A binder for this site has to cover greasy side chains without stranding the polar groups scattered among them. Helices and loops bring aromatic rings, prolines and a leucine together with arginines, serines, an aspartate and exposed backbone. Burying hydrocarbon generally pays, but a polar group stripped of water needs a new partner.

The target was a Streptomyces protein containing a resolvase/invertase-type recombinase catalytic domain, and the starting design was a helical minibinder of 64 residues.

Target sequence: MKFTAANGSAPRVAMYLRCYPGDIWQLATHQDALADYARQLGVPEPIVFMDNGFSSRVPRPALGSLVSSVESGVYDVVLVVGLFAFSLDGCSACEVVQRLQGAGCKVVEIPSPHSPQPADTRAA

Starting binder: SKSFYEALAEAYEKYKLSQEEIFELFKKYKNTEEGKKLYGDYDDDELREVGEFKYKFLKWFFGN

All structures here were modelled, and the effects on binding are estimates that no experiment has tested. Each mutant was made from the incumbent, the best design up to that point, and compared with it.

## Mutant 1: F57P

Phe57, in the binder's fourth helix, lay against the target's Trp25, Gln26, Thr29 and His30. With proline in its place, predicted binding was far weaker, and the starting design remained the incumbent. The mutant could not be placed reliably on the target. Proline removes both the ring and a backbone hydrogen bond donor, so packing and helix geometry may have suffered together.

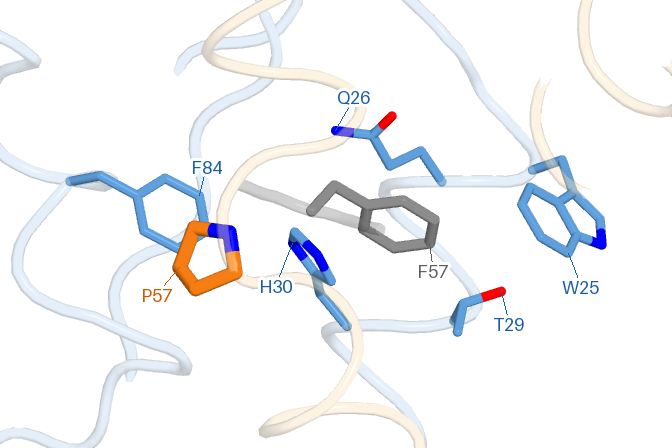
F57P laid onto the earlier design's pose, with the old side chain gray, the new one orange, and target residues Trp25, Gln26, Thr29, His30 and Phe84 blue. These views use one predicted model apiece and draw its polar contacts as dashes; a bond that most other predictions lack is treated as absent in the text.

## Mutant 2: F61V

One turn along, valine replaced the binder's Phe61, which touched target residues Thr29, Pro113 and His114 and hydrogen bonded through its backbone to Ser112 and His114. The modelled interaction got weaker. Val61 only grazed the target's Ser112, Pro113 and His114, and binder Phe57 lost contact with target Trp25. Valine was probably too short to fill the ring's space.

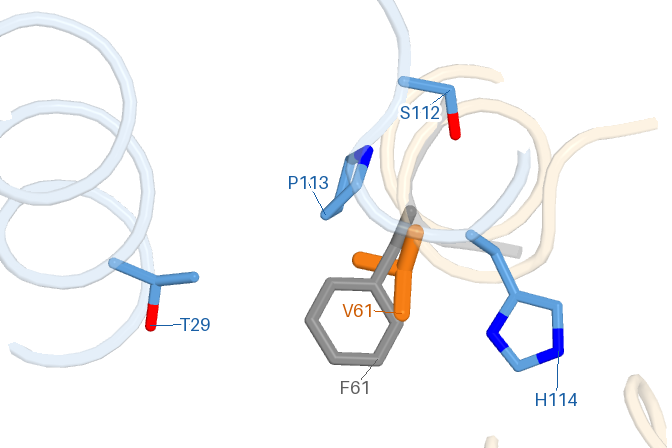
F61V with target residues Thr29, Ser112, Pro113 and His114.

## Mutant 3: F61I

Isoleucine, a carbon larger than valine, was next to take Phe61's place beside the target's Thr29, Pro113 and His114. The replacement was computed to be unfavorable. No dependable pose emerged, but the result suggested that hydrophobicity alone could not substitute for a broad, flat ring.

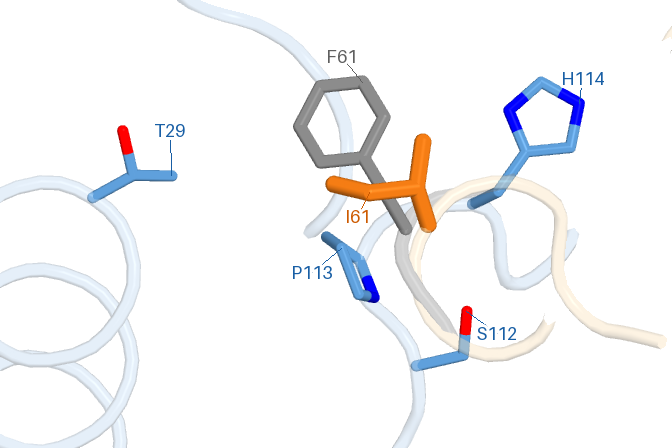
F61I with target residues Thr29, Ser112, Pro113 and His114.

## Mutant 4: A9P

Ala9, in the binder's first helix, had no consistent contact with the target. Changing it to proline made predicted binding stronger, and this mutant became the incumbent. Pro9 had no settled partner in this model either, so the contacts did not explain the gain. Proline usually disturbs a helix, and a useful shift in local shape is only a guess.

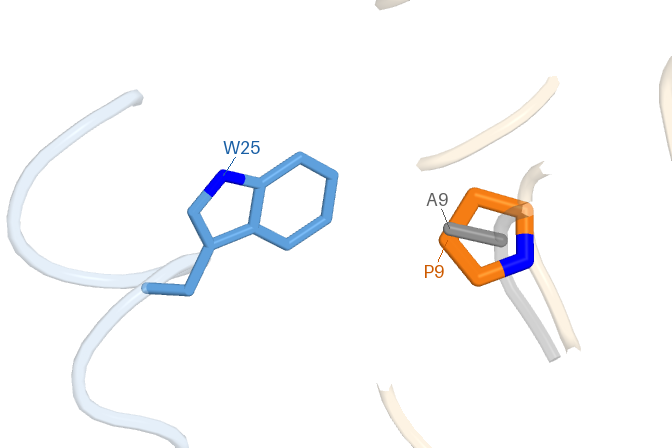
A9P with the target's Trp25.

## Mutant 5: E49Q

Glutamine replaced Glu49 in the binder's fourth helix. The glutamate had touched the target's Tyr20, Ser55 and Leu88, hydrogen bonded to Ser55 and the Ser56 backbone, and formed a salt bridge with Arg57. Predicted binding was weaker.

Gln49 rested against target Tyr20 and Arg57 without those polar bonds. Elsewhere, binder Asp45 paired with Arg57, while binder Phe53 lost target Gln26. Because glutamine nearly matches glutamate in shape, the missing carboxylate was the likely cause.

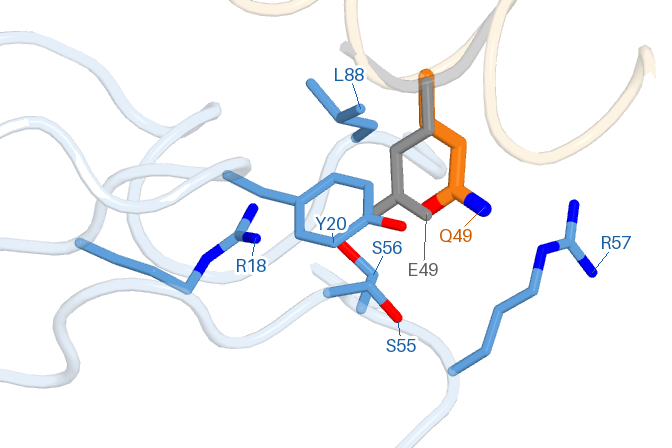
E49Q with target residues Arg18, Tyr20, Ser55, Ser56, Arg57 and Leu88.

## Mutant 6: Y5H

Tyr5, in the binder's first helix, had no lasting contact with the target when it was exchanged for histidine. The modelled interaction was essentially unchanged, and the incumbent kept its tyrosine. His5 found no regular partner. Binder Phe53 lost contact with target Gln26, and binder Lys54 its salt bridge to target Asp23, at no evident net cost.

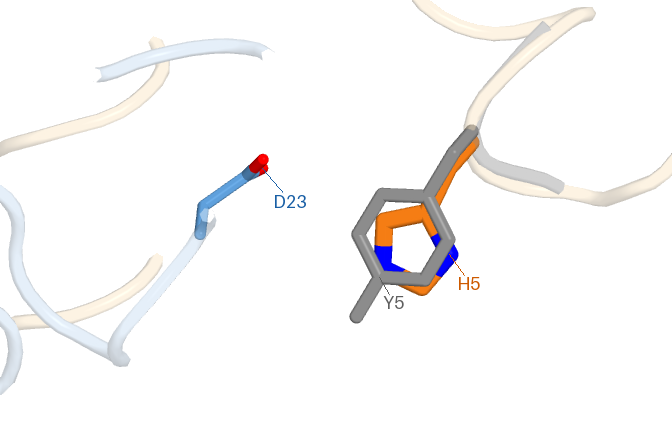
Y5H with the target's Asp23.

## Mutant 7: K54S

In the incumbent, Lys54 reached from the fourth helix to form that salt bridge with target Asp23 and a hydrogen bond with target Gln26. Shortening it to serine was computed to be favorable, and K54S was carried forward with A9P.

Ser54 only brushed Gln26, but binder Tyr5 now met target Gly22 and Asp23, and binder Leu38 met target Pro21. In exchange, the binder's Glu49 lost its hydrogen bond to target Ser55, and its Val50 and Phe53 lost target Pro21 and Cys19, respectively. Removing the long lysine may have let neighboring helices settle against the target loop. An exposed salt bridge can be worth little, since water already satisfies both charges.

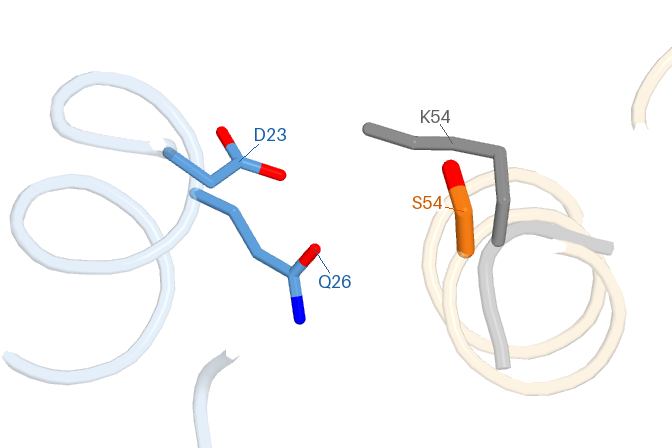
K54S with target residues Asp23 and Gln26.

## Mutant 8: F62H

The binder's Phe62, at the end of the fourth helix, made only glancing contact with target Ser112 and His114. Histidine there weakened the modelled interaction. His62 skimmed the same residues, leaving no clear explanation at the interface, although the more hydrophobic phenylalanine may have supported the binder's own fold.

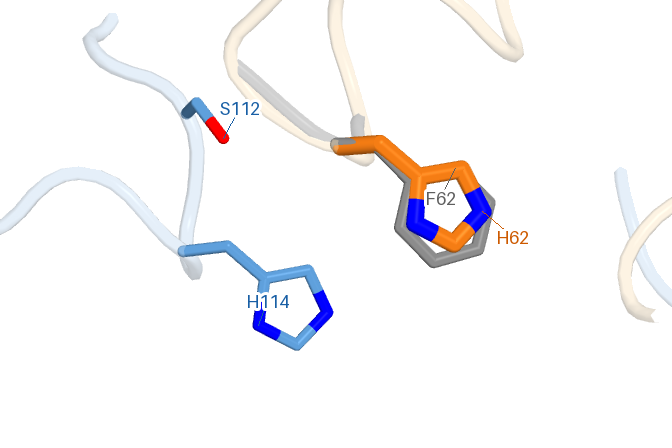
F62H with target residues Ser112 and His114.

## Mutant 9: K56W

Tryptophan replaced the binder's Lys56, a fourth-helix residue that leaned on target Phe84. Predicted binding came out weaker. Trp56 still touched Phe84, but binder Phe53 traded target Gln26 and Ala85 for Cys19 and His30. Binder Leu38 also left target Pro21, while binder Glu49 regained its bond to target Ser55. The bulky indole seems to have shifted the interface without finding any additional partner itself.

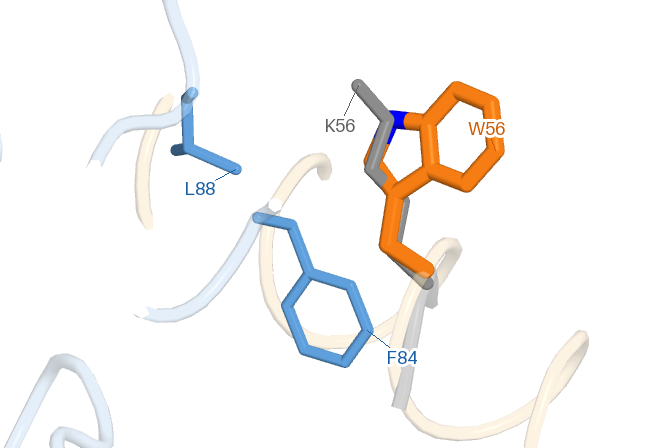
K56W with target residues Phe84 and Leu88.

## Mutant 10: F61T

By now the binder's Phe61 touched target Trp25 as well as Thr29, Pro113 and His114. Replacing it with threonine was computed to be strongly unfavorable. Thr61 kept only a backbone hydrogen bond to His114. Loss of the ring's packing was the likely problem, perhaps compounded by threonine's poor fit to helices.

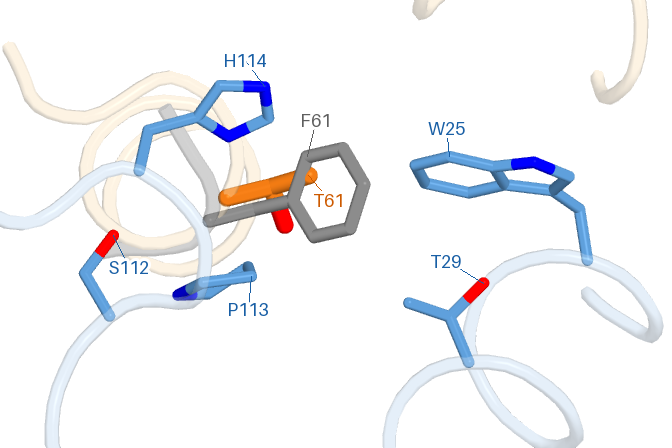
F61T with target residues Trp25, Thr29, Ser112, Pro113 and His114.

## Mutant 11: F53E

Phe53, in the middle of the binder's fourth helix, sat among the target's Arg18, Tyr20, Gln26, Phe84, Ala85 and Leu88. When it became glutamate, the modelled interaction got weaker. Glu53 formed a salt bridge with Arg18 and kept Tyr20 and Leu88, but lost the rest. Among other shifts, binder Tyr5 and Leu38 came away from the target. The new charge pair apparently could not repay the lost packing and the cost of dehydrating a carboxylate.

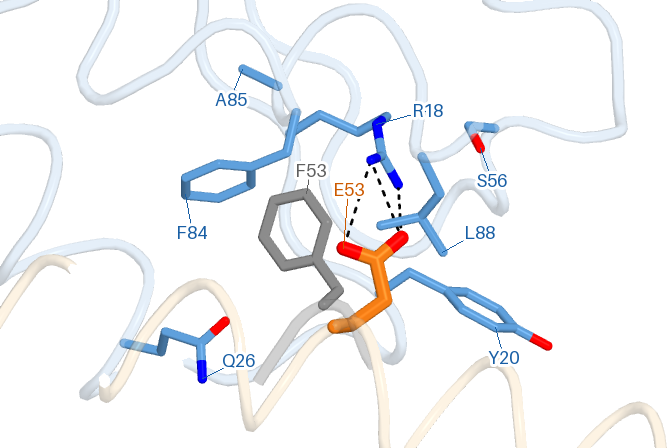
F53E with target residues Arg18, Tyr20, Gln26, Ser56, Phe84, Ala85 and Leu88.

## Mutant 12: E49H

Histidine was substituted for the binder's Glu49, which in this incumbent hydrogen bonded to target Ser56, including its backbone, and touched target Leu88. Predicted binding was much weaker, and the pose was too uncertain to read contacts from. A rigid, mostly neutral ring was presumably a poor stand-in for a flexible anion near the target's Arg57.

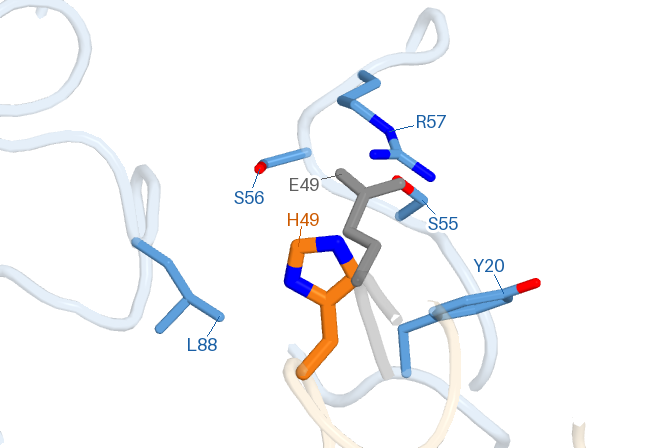
E49H with target residues Tyr20, Ser55, Ser56, Arg57 and Leu88.

## Mutant 13: F61N

Asparagine took the place of the binder's Phe61 among target Trp25, Thr29, Pro113 and His114. The change was computed to be unfavorable. Asn61 scarcely reached those residues, and hydrogen bonds from binder Trp60 to the target's Ile110 backbone and from binder Gly63 to target Ser112 disappeared. New contacts, including binder Phe62 against target Trp25, did not compensate. Again the missing ring seemed responsible, though the contacts did not settle why threonine had cost more.

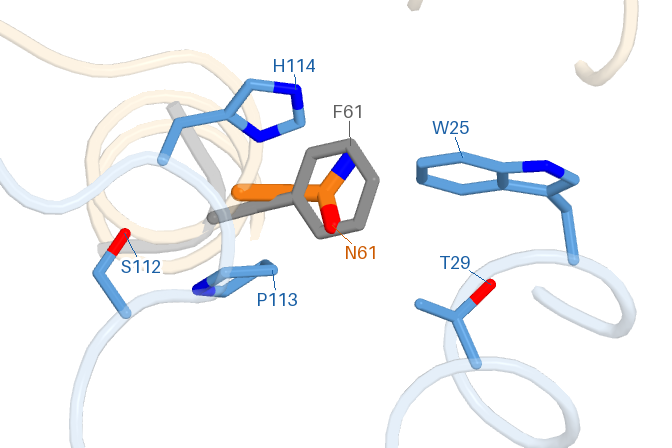
F61N with target residues Trp25, Thr29, Ser112, Pro113 and His114.

## Mutant 14: Y42M

Tyr42, in the binder loop before the fourth helix, lightly touched target Tyr20, Pro21 and Gly53. Methionine left predicted binding about the same and was not adopted. Met42 made no persistent target contact, suggesting that the tyrosine's light touches had contributed little.

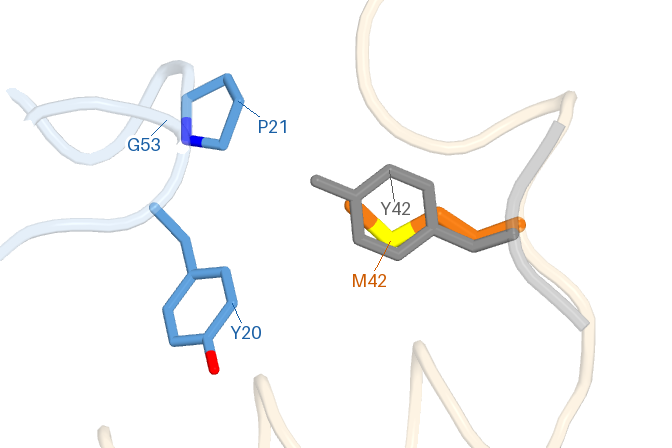
Y42M with target residues Tyr20, Pro21 and Gly53.

## Mutant 15: E49I

The binder's Glu49, hydrogen bonded to target Ser56 and resting on target Leu88, was changed to isoleucine. The modelled interaction weakened. Ile49 lay against target Tyr20 and Arg57, and binder Glu46 gained a hydrogen bond to Tyr20, but the binder's Tyr5, Leu38 and Phe53 each lost packing. Together with glutamine and histidine, isoleucine pointed to a preference for a negatively charged hydrogen bond acceptor here.

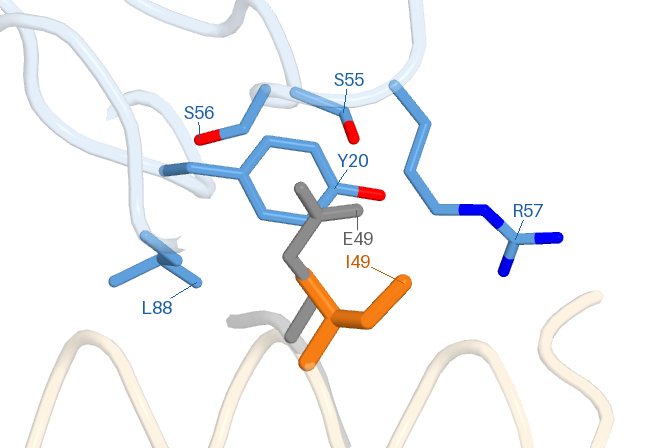
E49I with target residues Tyr20, Ser55, Ser56, Arg57 and Leu88.

## Mutant 16: V50R

Val50, in the binder's fourth helix, sat against target Tyr20. Arginine at this position made predicted binding far weaker. No trustworthy pose was available to show why. A long cation may have crowded a space suited to valine, or been repelled by the site's arginines.

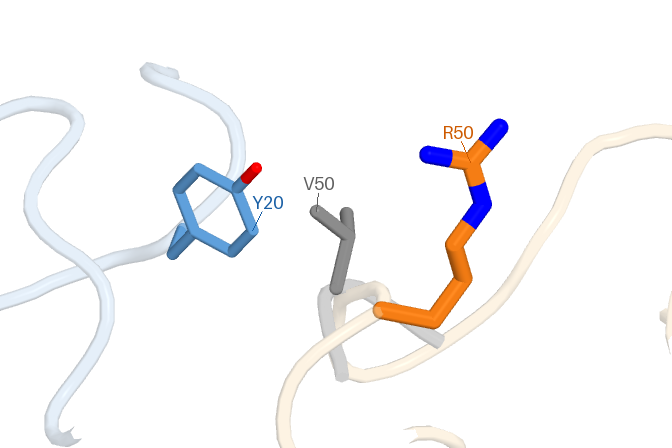
V50R with the target's Tyr20.

## Mutant 17: F53T

Threonine replaced the binder's Phe53, whose partners on the target were Arg18, Tyr20, Gln26, Phe84, Ala85 and Leu88. This was computed to be highly unfavorable. Thr53 made only faint contact with Tyr20, Phe84 and Leu88, and despite some gains elsewhere, the binder's Tyr5, Leu38 and Leu58 lost packing. Glutamate had at least offered reach and a salt bridge, whereas threonine probably left the ring's space largely empty.

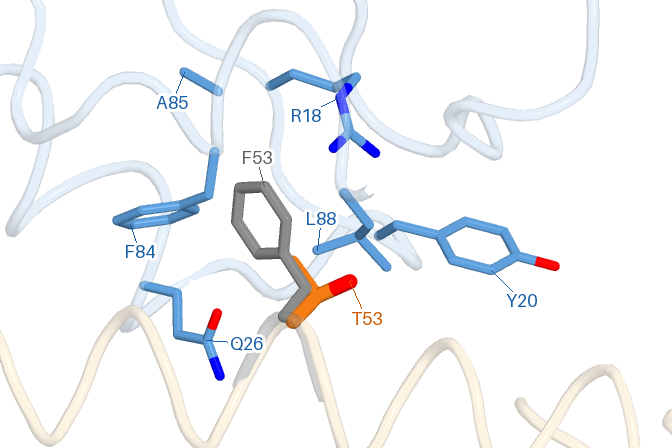
F53T with target residues Arg18, Tyr20, Gln26, Phe84, Ala85 and Leu88.

## Mutant 18: Y5H

Histidine again replaced the binder's Tyr5, which since K54S had rested on target Gly22 and Asp23. The modelled interaction got stronger, and the mutant became the incumbent. His5 kept both contacts and added a hydrogen bond to the Gly22 backbone, although binder Glu49 lost its bond to the backbone of target Ser56. The same replacement had been neutral earlier, so K54S had probably brought this position close enough for histidine's ring nitrogens to matter.

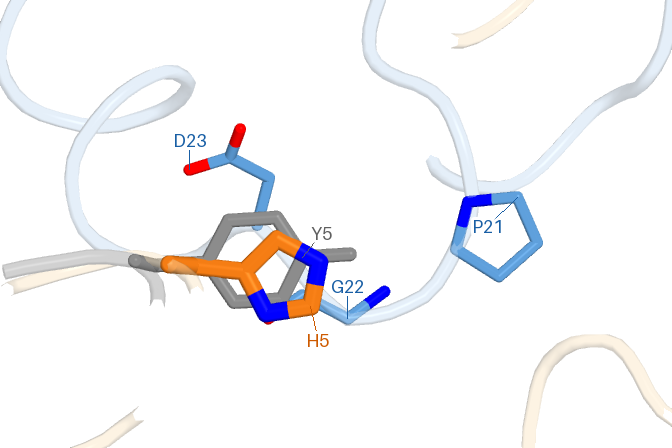
Y5H with target residues Pro21, Gly22 and Asp23.

## Mutant 19: H5K

The binder's His5, hydrogen bonded to target Gly22 and touching target Asp23, was then changed to lysine. Predicted binding was weaker, so histidine stayed. Lys5 formed a salt bridge with Asp23 but gave up Gly22, while binder Glu49 recovered its bond to the target's Ser56 backbone. A compact ring bonded to backbone seemed to suit this loop better than a flexible charge.

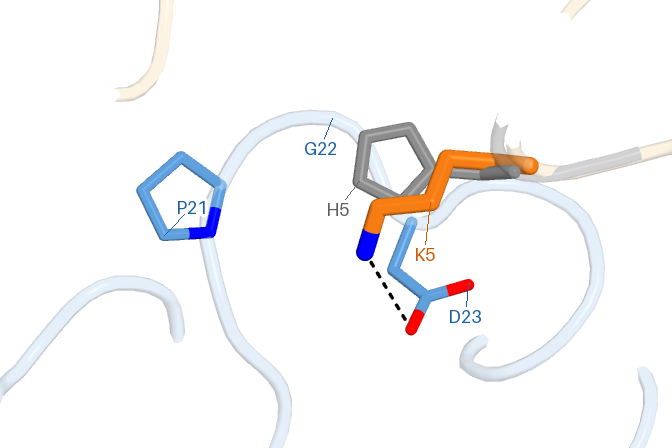
H5K with target residues Pro21, Gly22 and Asp23.

## What the predictions favor

The best design carried Y5H/A9P/K54S, and its predicted binding was far stronger than that of the start.

Final binder: SKSFHEALPEAYEKYKLSQEEIFELFKKYKNTEEGKKLYGDYDDDELREVGEFSYKFLKWFFGN

Its interface was modelled with confidence. Binder Pro9 now touched target Trp25, and the binder's Asp43 and Glu46 formed salt bridges with target Arg57.

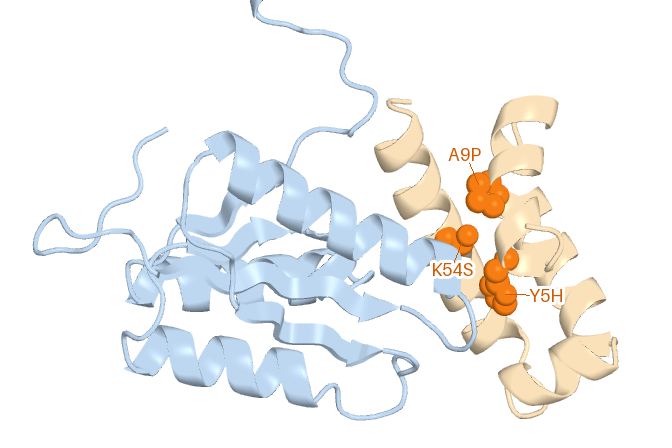
The whole final complex, with the target pale blue, the binder pale orange and the side chains that differ from the start as orange spheres.

The predictions favor a binder whose fourth helix presents large aromatic side chains: Phe53 toward the target's Tyr20, Phe84 and Leu88, Phe57 toward its Trp25 and His30, and Phe61 toward its Thr29, Pro113 and His114. Binder Trp60 also made extensive contact, though it was never varied. Beside these rings, the models prefer glutamate at binder position 49, facing the target's Ser56 and Arg57 loop. On narrower evidence, they also favor keeping the binder's Val50, Lys56 and Phe62.

Near the target's Gly22 and Asp23, the preferred combination is a small serine at binder position 54 and a hydrogen-bonding histidine at 5, with proline at 9 helping for less clear reasons. The predictions argue against shrinking the interface phenylalanines, putting proline at 57, removing the charge at 49, or adding arginine at 50 or tryptophan at 56. They also discourage trading close packing or a backbone hydrogen bond for a salt bridge.